Side-chain swaps in a nanobody against a Hemophilus-specific protein

The starting design is a 122-residue nanobody (VHH) with no reliably predicted position on its target, a Hemophilus-specific protein from Pasteurellaceae. Structures and binding outcomes alike are computational estimates, and none has been measured.

Target sequence: MSNYVKTELSEQFRIVAVEFDLEDNRIFELGERINAEYEVAYMNGYNWAAFLRAYLSIYRPSLLELLEEDPEAECYYVTYPLSEKSKEKARELKNIIVYLVENEDEILNFIGEHIDNIEWD

Starting design: QVQLQESGGGLVQPGGSLRLSCAASGFSSSERLWSWVRQAPGEGREWVSDILTIGDRTYYADSVKGRFTIARDNVKNTLYLLMDSLKSDDTAVYYCARSSSLNPELGSPDYWGQGTQVTVSS

Backbone model:
């Protein structure tokens, strides 16, 4: 089950949020495997944000438009201003995260190819 | 376990100010929403103000905009409500609440404090 990532709409705050829970055991263990290959990649929320920003900039740059990042050590958390288009973007971002978690080799290959261009801090 | 404890209520004259505090324990950073909710005698609950635990986004009910300020202190794990220009209509028990949802209308808060009384009278 891919319950480690969700979207939520807030009318009060006028946002659509995507939350990726890094405390899920599957995600924590994935992060440890990535870190075993790449010492710089601790895969906390800040590292996941850096990786995803680089990944999206190449493969789906439209998903970075109006995206606000607000990560913490335990969570990748991002928002868009609320609109019908942003609801679709949030669903697509969620699906990309699920895809990457289920296709670990793509993560490792991307990091290896782009390690100098990912702003890990 | 998870506990919320309000303080700072009291009796104040119209036009006066109070600062409410809510000390929290037992929470992780995964809770998204802190709220102040008030209930006057014989009335339903009114959501006064909300703050996200990430990004410091805030919301205020129209009845308190410009007079109340919500803030949080992550080091002390404490939520505040700074109330200025108090009116008799602000008399109520004020509760702090924590929610895993961004939409208090769609779900009840997961946790409530015991409440602190604010009374505005001359």
């Amino acid at each position: 089950m891919s319950n480690y990532v969700k979207t939520e709409l807030s009318e009060q705050f006028r946002i659509v949020a995507v939350e990726f829970d890094l405390e899920d055991n599957r995600i924590f263990e994935l992060g440890e495997r990535i870190n075993a290959e790449y010492e710089v990649a601790y895969m906390n929320g800040y590292n996941w944000a850096a990786f995803l920003r680089a990944y999206l900039s190449i493969y789906r740059p439209s998903l970075l438009e109006l995206l606000e990042e607000d990560p913490e050590a335990e969570c990748y958390y991002v928002t868009y201003p609320l609109s019908e288009k942003s609801k679709e973007k949030a669903r697509e971002l969620k699906n990309i995260i699920v895809y990457l978690v289920e296709n670990e080799d793509e993560i490792l290959n991307f990091i290896g190819e782009h390690i100098d261009n990912i702003e890990w801090d | 376990q998870v506990q919320l404890q309000e303080s700072g209520g009291g009796l104040v004259q119209p036009g006066g100010s109070l600062r409410l505090s809510c000390a929290a324990s037992g929470f992780s950073s995964s809770e998204r929403l802190w709220s102040w909710v008030r209930q006057a005698p014989g009335e339903g609950r009114e959501w006064v103000s909300d703050i996200l635990t990430i990004g410091d986004r805030t919301y205020y009910a129209d009845s308190v905009k410009g007079r109340f300020t919500i803030a949080r202190d992550n080091v002390k794990n404490t939520l505040y409500l700074l109330m200025d220009s108090l009116k008799s209509d602000d008399t109520a028990v004020y509760y702090c609440a924590r929610s895993s949802s961004l939409n208090p209308e769609l779900g009840s808060p997961d946790y409530w404090g015991q409440g602190t009384q604010v009374t505005v009278s001359s």

Numbering is sequential along each chain and follows no antibody scheme. Every swap is made in the binding loops (CDR1 to CDR3) of the working design, the best nanobody so far.

Step 1 makes L52I and Y59Q in CDR2, where neither old residue has an assignable target contact. Predicted affinity falls. The swaps move a branch point and replace an aromatic ring with an amide, but the variant cannot be placed reliably either, so contacts offer no explanation.

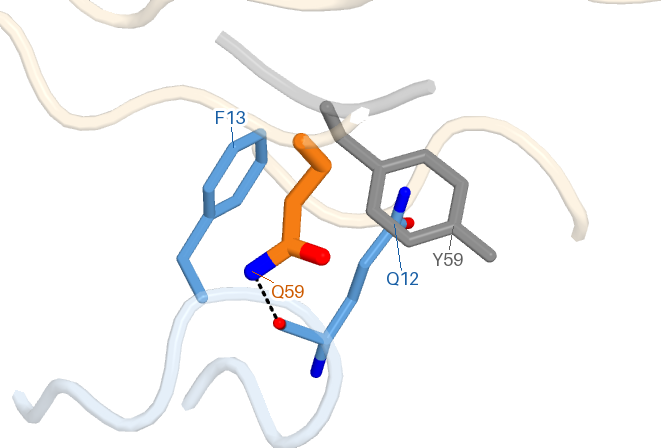
Binder swap Y59Q near target Q12 and F13, with the old side chain gray, the new one orange and target residues blue. These views use one predicted model apiece and draw its polar contacts as dashes; the text follows the consensus of the predictions, so the two can differ.

Step 2 pairs R57L in CDR2, which removes a positive charge, with L102H in CDR3, which makes a hydrophobic position more polar. Neither old residue has a defined partner. The variant comes out behind in the prediction, and its uncertain placement leaves the cause open.

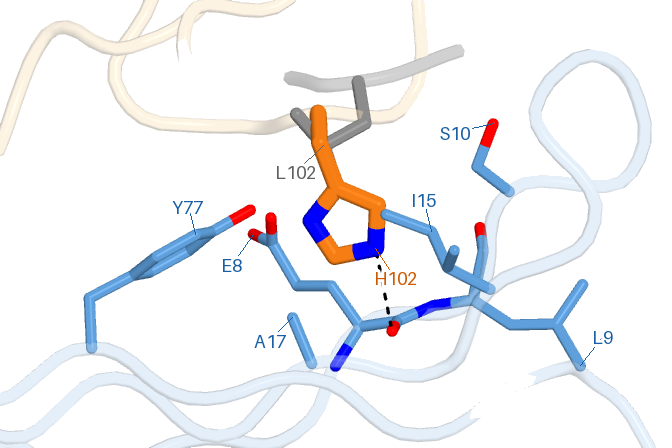
Binder swap L102H with target E8, L9, S10, I15, A17 and Y77.

In step 3, Y59T shortens a CDR2 side chain and S101E adds an acid to CDR3, again with no established contacts to compare. Predicted affinity drops. No dependable binding mode appears, and the two effects cannot be separated.

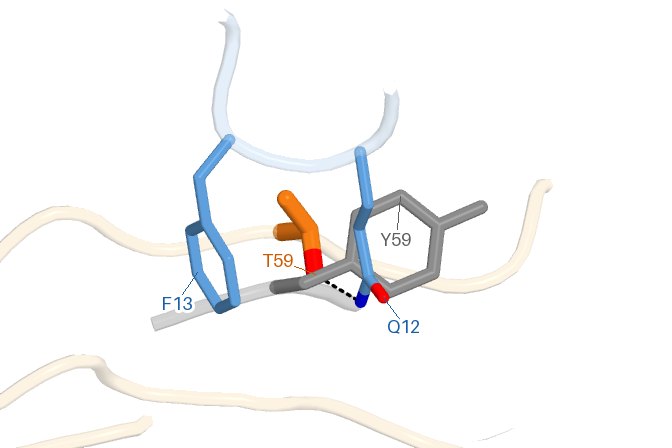
Binder swap Y59T beside target Q12 and F13.

Step 4 adds an acid to CDR1 with S29D and reshapes a hydrophobic CDR2 side chain with I54L. The partners of both old residues are unknown. The prediction puts this variant behind the starting design, with no trustworthy interface to show why.

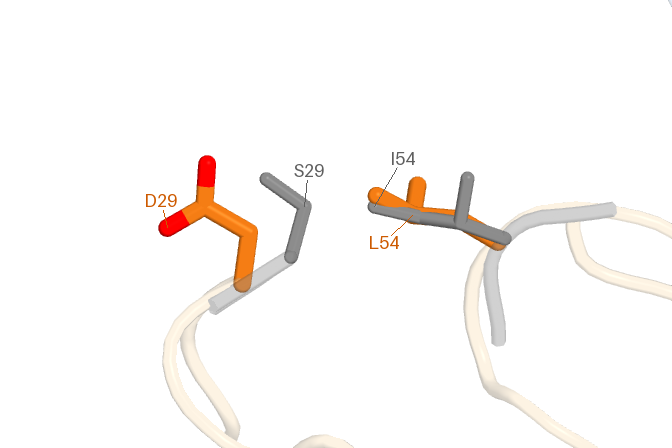
Binder swaps I54L and S29D, with the old binder laid onto the new pose and no target residue close enough to draw.

Step 5 returns to two CDR2 positions without assigned contacts: L52W adds a bulky ring, and Y59F removes a hydroxyl. Predicted affinity falls, and the placement is too doubtful to interpret. The starting sequence remains the working design.

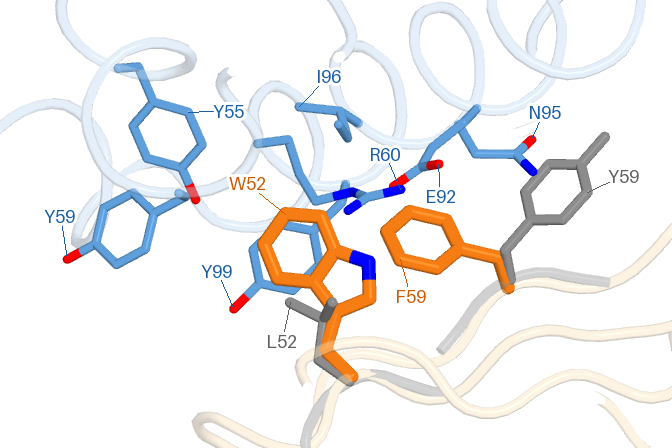
Binder swaps L52W and Y59F, with the old binder laid onto the new pose near target residues including Y55, Y59, R60 and Y99.

Step 6 combines L33V in CDR1 with the charge reversal E105R in CDR3, neither old residue having a known partner. Predicted affinity rises sharply, and both swaps enter the working design. The nanobody now takes a well-defined position, with its V33 against target F13 and its R105 hydrogen bonded to target Q12. This face of the target is rich in acids, so trading glutamate for arginine plausibly eases repulsion, while valine may fit better beside the ring. The step does not separate their contributions.

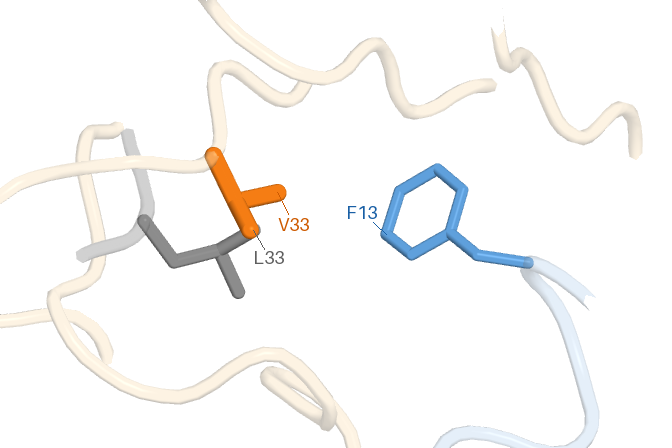
Binder swap L33V next to target F13.

Step 7 makes D50I in CDR2 and L102V in CDR3. Binder D50 hydrogen bonds to target Q12 and touches F13, while binder L102 forms backbone hydrogen bonds to target E8 and S10 and rests against both and I15. The variant comes out far behind in the prediction and loses its defined position. Isoleucine cannot supply the side-chain hydrogen bond, and valine has less reach than leucine; either could be responsible.

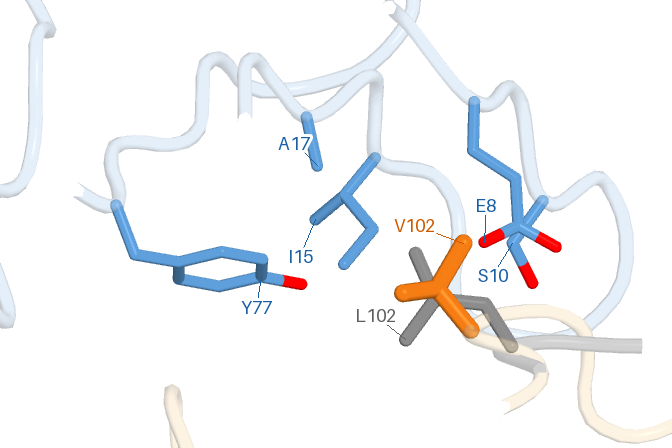
Binder swap L102V laid onto the earlier design's pose, with target E8, S10, I15, A17 and Y77.

Step 8 introduces two aromatics, I54W in CDR2 and R105Y in CDR3. Beforehand, the isoleucine lies against target D70 and the arginine bonds to target Q12. Predicted affinity falls steeply, and no reliable complex remains. Tryptophan may be too bulky here, or the loss of positive charge may be costly on an acidic surface.

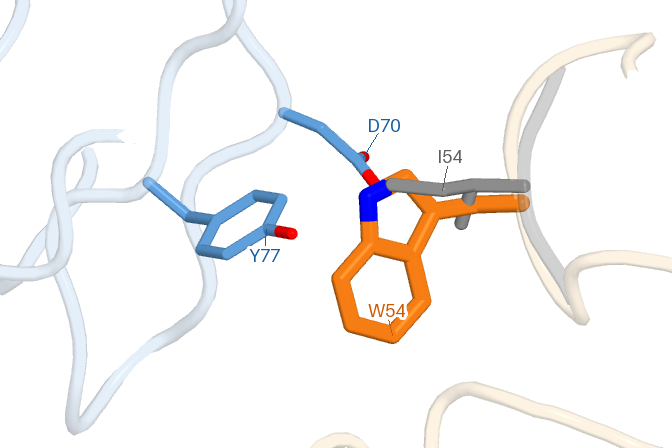
Binder swap I54W laid onto the earlier design's pose, near target D70 and Y77.

Step 9 is the single swap N103V in CDR3, where the asparagine hydrogen bonds to target E8 and the backbone of target L9. It comes out behind in the prediction. Valine only grazes target E8, L9, S10 and Q12, although binder R32 gains a hydrogen bond to the backbone of target D70. The likely cost is the missing amide, whose bonds to this target strand a hydrocarbon side chain cannot replace.

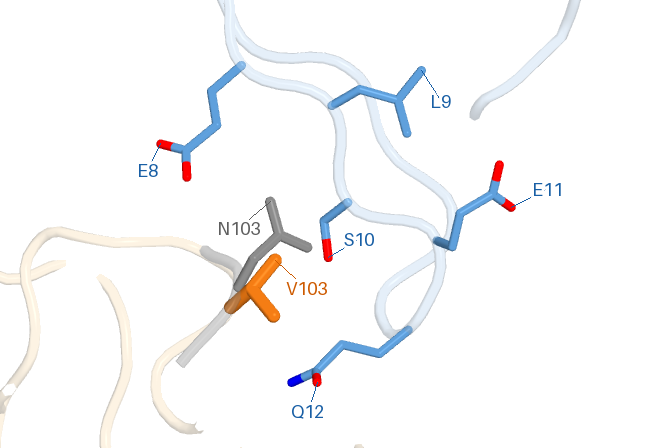
Binder swap N103V alongside target E8, L9, S10, E11 and Q12.

Step 10 makes L52D in CDR2, changing a leucine that sits against target F13. A large fall in predicted affinity follows, and the nanobody can no longer be placed with confidence. A carboxylate is probably expensive to strip of water beside a phenyl ring, and the target's acids may also repel it.

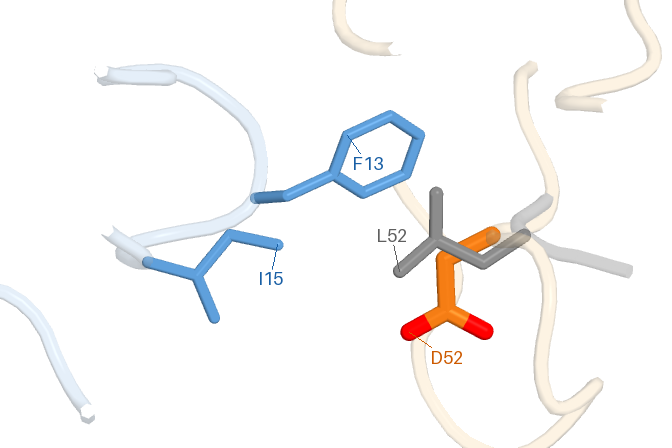
Binder swap L52D laid onto the earlier design's pose, with target F13 and I15.

Step 11 joins I51F in CDR2 with S101N in CDR3. The isoleucine only brushes target F13, and the serine hydrogen bonds to target E8. Predicted affinity is essentially unchanged, and neither swap is kept. Binder F51 has no consistent contact, N101 scarcely reaches target E8, and binder R57 loses its contacts with target F13 and R14. Gains elsewhere may compensate: binder S29 bonds to target E72, the binder G55 backbone bonds to target E68, and binder I54 meets target T79.

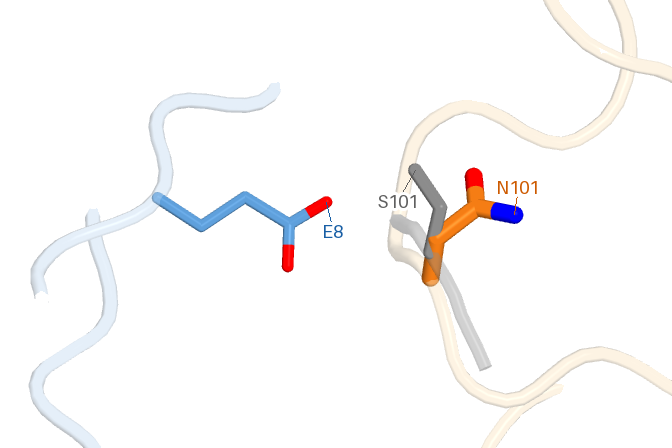
Binder swap S101N near target E8.

Step 12 makes L52A, trimming the CDR2 leucine that touches target F13 to a methyl group. Predicted affinity rises, and A52 joins the working design. Alanine still touches F13, while binder I54 gains contact with target E68 and T79 and binder R32 forms a salt bridge with target E19. Binder R57 gives up its hydrogen bonds to the backbone of target F13 and R14. The smaller side chain seems to let neighboring residues settle differently while keeping this spot nonpolar, as aspartate does not.

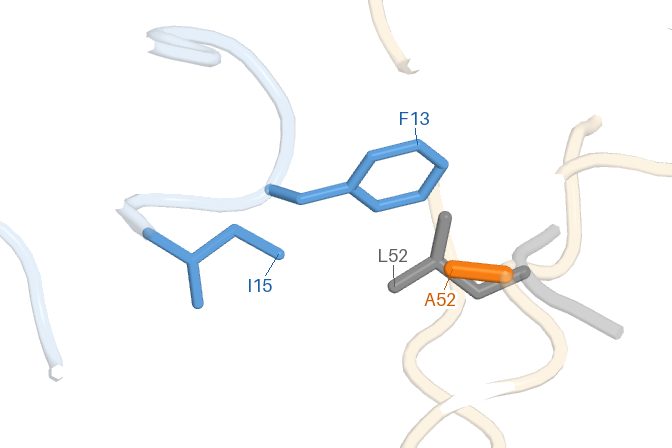
Binder swap L52A with target F13 and I15.

Step 13 introduces two acids, V33E in CDR1 and N103D in CDR3. The valine contacts target F13, and the asparagine bonds to target E8 and the L9 backbone while touching S10. The prediction places the variant far behind, with no settled binding position. Both swaps are plausible causes, since one puts charge beside a hydrophobic ring and the other replaces a hydrogen bond donor with an acid facing a glutamate.

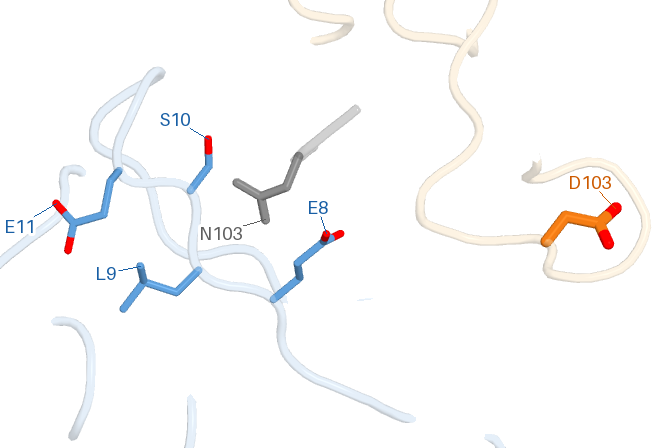
Binder swap N103D laid onto the earlier design's pose, with target E8, L9, S10 and E11.

Step 14 alters CDR1 with S30N and V33P. The serine has no persistent partner, whereas the valine leans on target F13. Predicted affinity falls heavily, and the placement becomes uncertain. Proline restricts the backbone and removes its amide hydrogen, which could distort the loop near F13, though a contribution from S30N cannot be excluded.

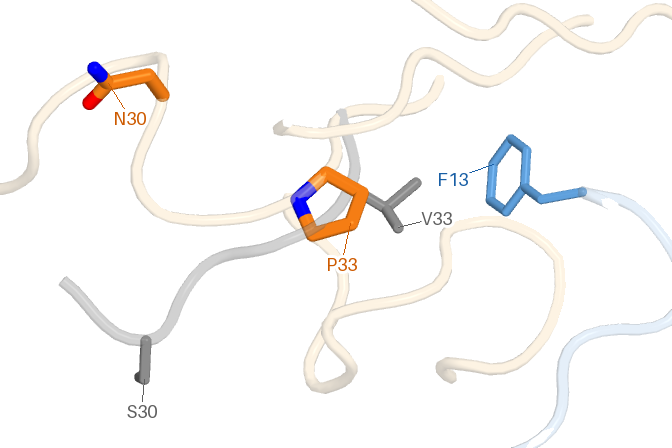
Binder swaps V33P and S30N laid onto the earlier design's pose, with target F13.

Step 15 makes S30G alone, removing a CDR1 side chain that has no regular contact with the target. The variant comes out about level in the prediction, so the working design keeps serine. The glycine backbone hydrogen bonds to target E72, a gain perhaps offset by greater loop flexibility.

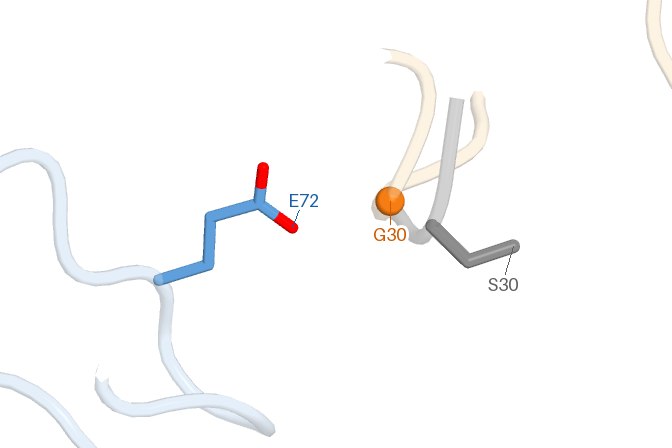
Binder swap S30G beside target E72.

Step 16 combines E31L in CDR1 with S100R in CDR3, at positions that make no sustained target contact. The variant comes out ahead in the prediction, and both swaps are carried forward. Neither new side chain engages the target steadily, but the backbone of binder S30 now bonds to target E72. Removing an acid and adding a base may improve long-range attraction to the acidic site, or the loops may shift; the contacts do not single out either swap.

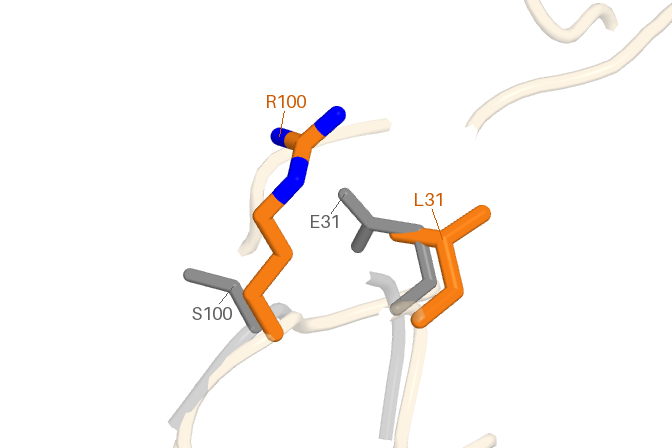
Binder swaps S100R and E31L, with no target residue close enough to draw.

Step 17 makes I54K in CDR2, where the isoleucine now nestles among target E68, D70, Y77 and T79. Predicted affinity falls. Lysine stays against D70 and forms a salt bridge with it, but the other contacts disappear, and binder A52 parts from target F13. An ion pair apparently does not repay the loss of this broader packing, even among acids.

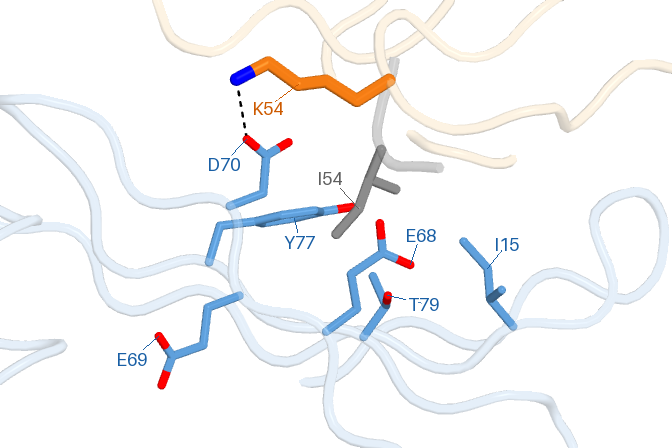
Binder swap I54K among target I15, E68, E69, D70, Y77 and T79.

Step 18 restores two starting residues through A52L in CDR2 and R105E in CDR3. The alanine touches target F13, and the arginine bonds to target Q12. The variant comes out far behind in the prediction and is not kept. Leucine still meets F13, but glutamate hardly reaches Q12. Binder I54 loses target Y77 and T79, and binder R57 trades its salt bridge with target E68 for bonds to the backbone of target F13 and R14. These shifts partly reverse step 12, suggesting that both bulk at 52 and negative charge at 105 contribute.

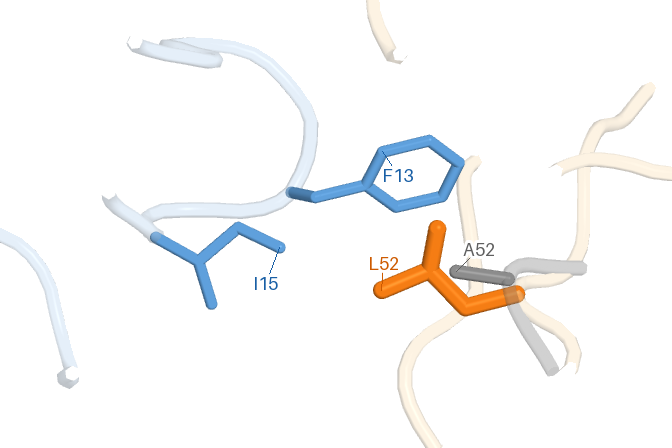
Binder swap A52L with target F13 and I15.

The best design overall is the one from step 16, carrying E31L, L33V, L52A, S100R and E105R. It comes out far ahead of the start in the prediction and has a confidently modelled interface.

Final design: QVQLQESGGGLVQPGGSLRLSCAASGFSSSLRVWSWVRQAPGEGREWVSDIATIGDRTYYADSVKGRFTIARDNVKNTLYLLMDSLKSDDTAVYYCARSRSLNPRLGSPDYWGQGTQVTVSS

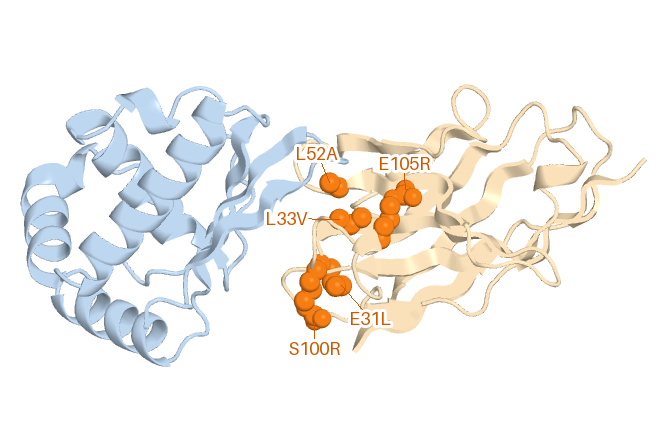
The whole final complex, with the target pale blue, the binder pale orange and side chains that differ from the start as orange spheres.

The predictions favor a binder that surrounds target F13 with closely fitting side chains and answers the nearby acids with positive charge and hydrogen bond donors. Binder V33, D50, A52, R57 and L102 all touch F13, with compact nonpolar residues favored at 33 and 52. Binder position 54 suits a medium-sized hydrophobic side chain spanning target E68, D70, Y77 and T79. In CDR3, S101, the L102 backbone and the N103 amide bond to the target strand from E8 to S10. Binder D50 and R105 bond to target Q12, with binder Y59 alongside. Salt bridges join binder R32 to target E19 and E72, and binder R57 to target E68.

Single swaps argue against aspartate or leucine in place of a small nonpolar residue at binder position 52, lysine at 54 and valine at 103. Paired swaps caution, less specifically, against acids at 33, 103 and 105, proline at 33, tryptophan at 54, and disturbing D50 or L102. A more positive binder is generally favored in these predictions, provided the added charge does not displace a side chain that already fits well.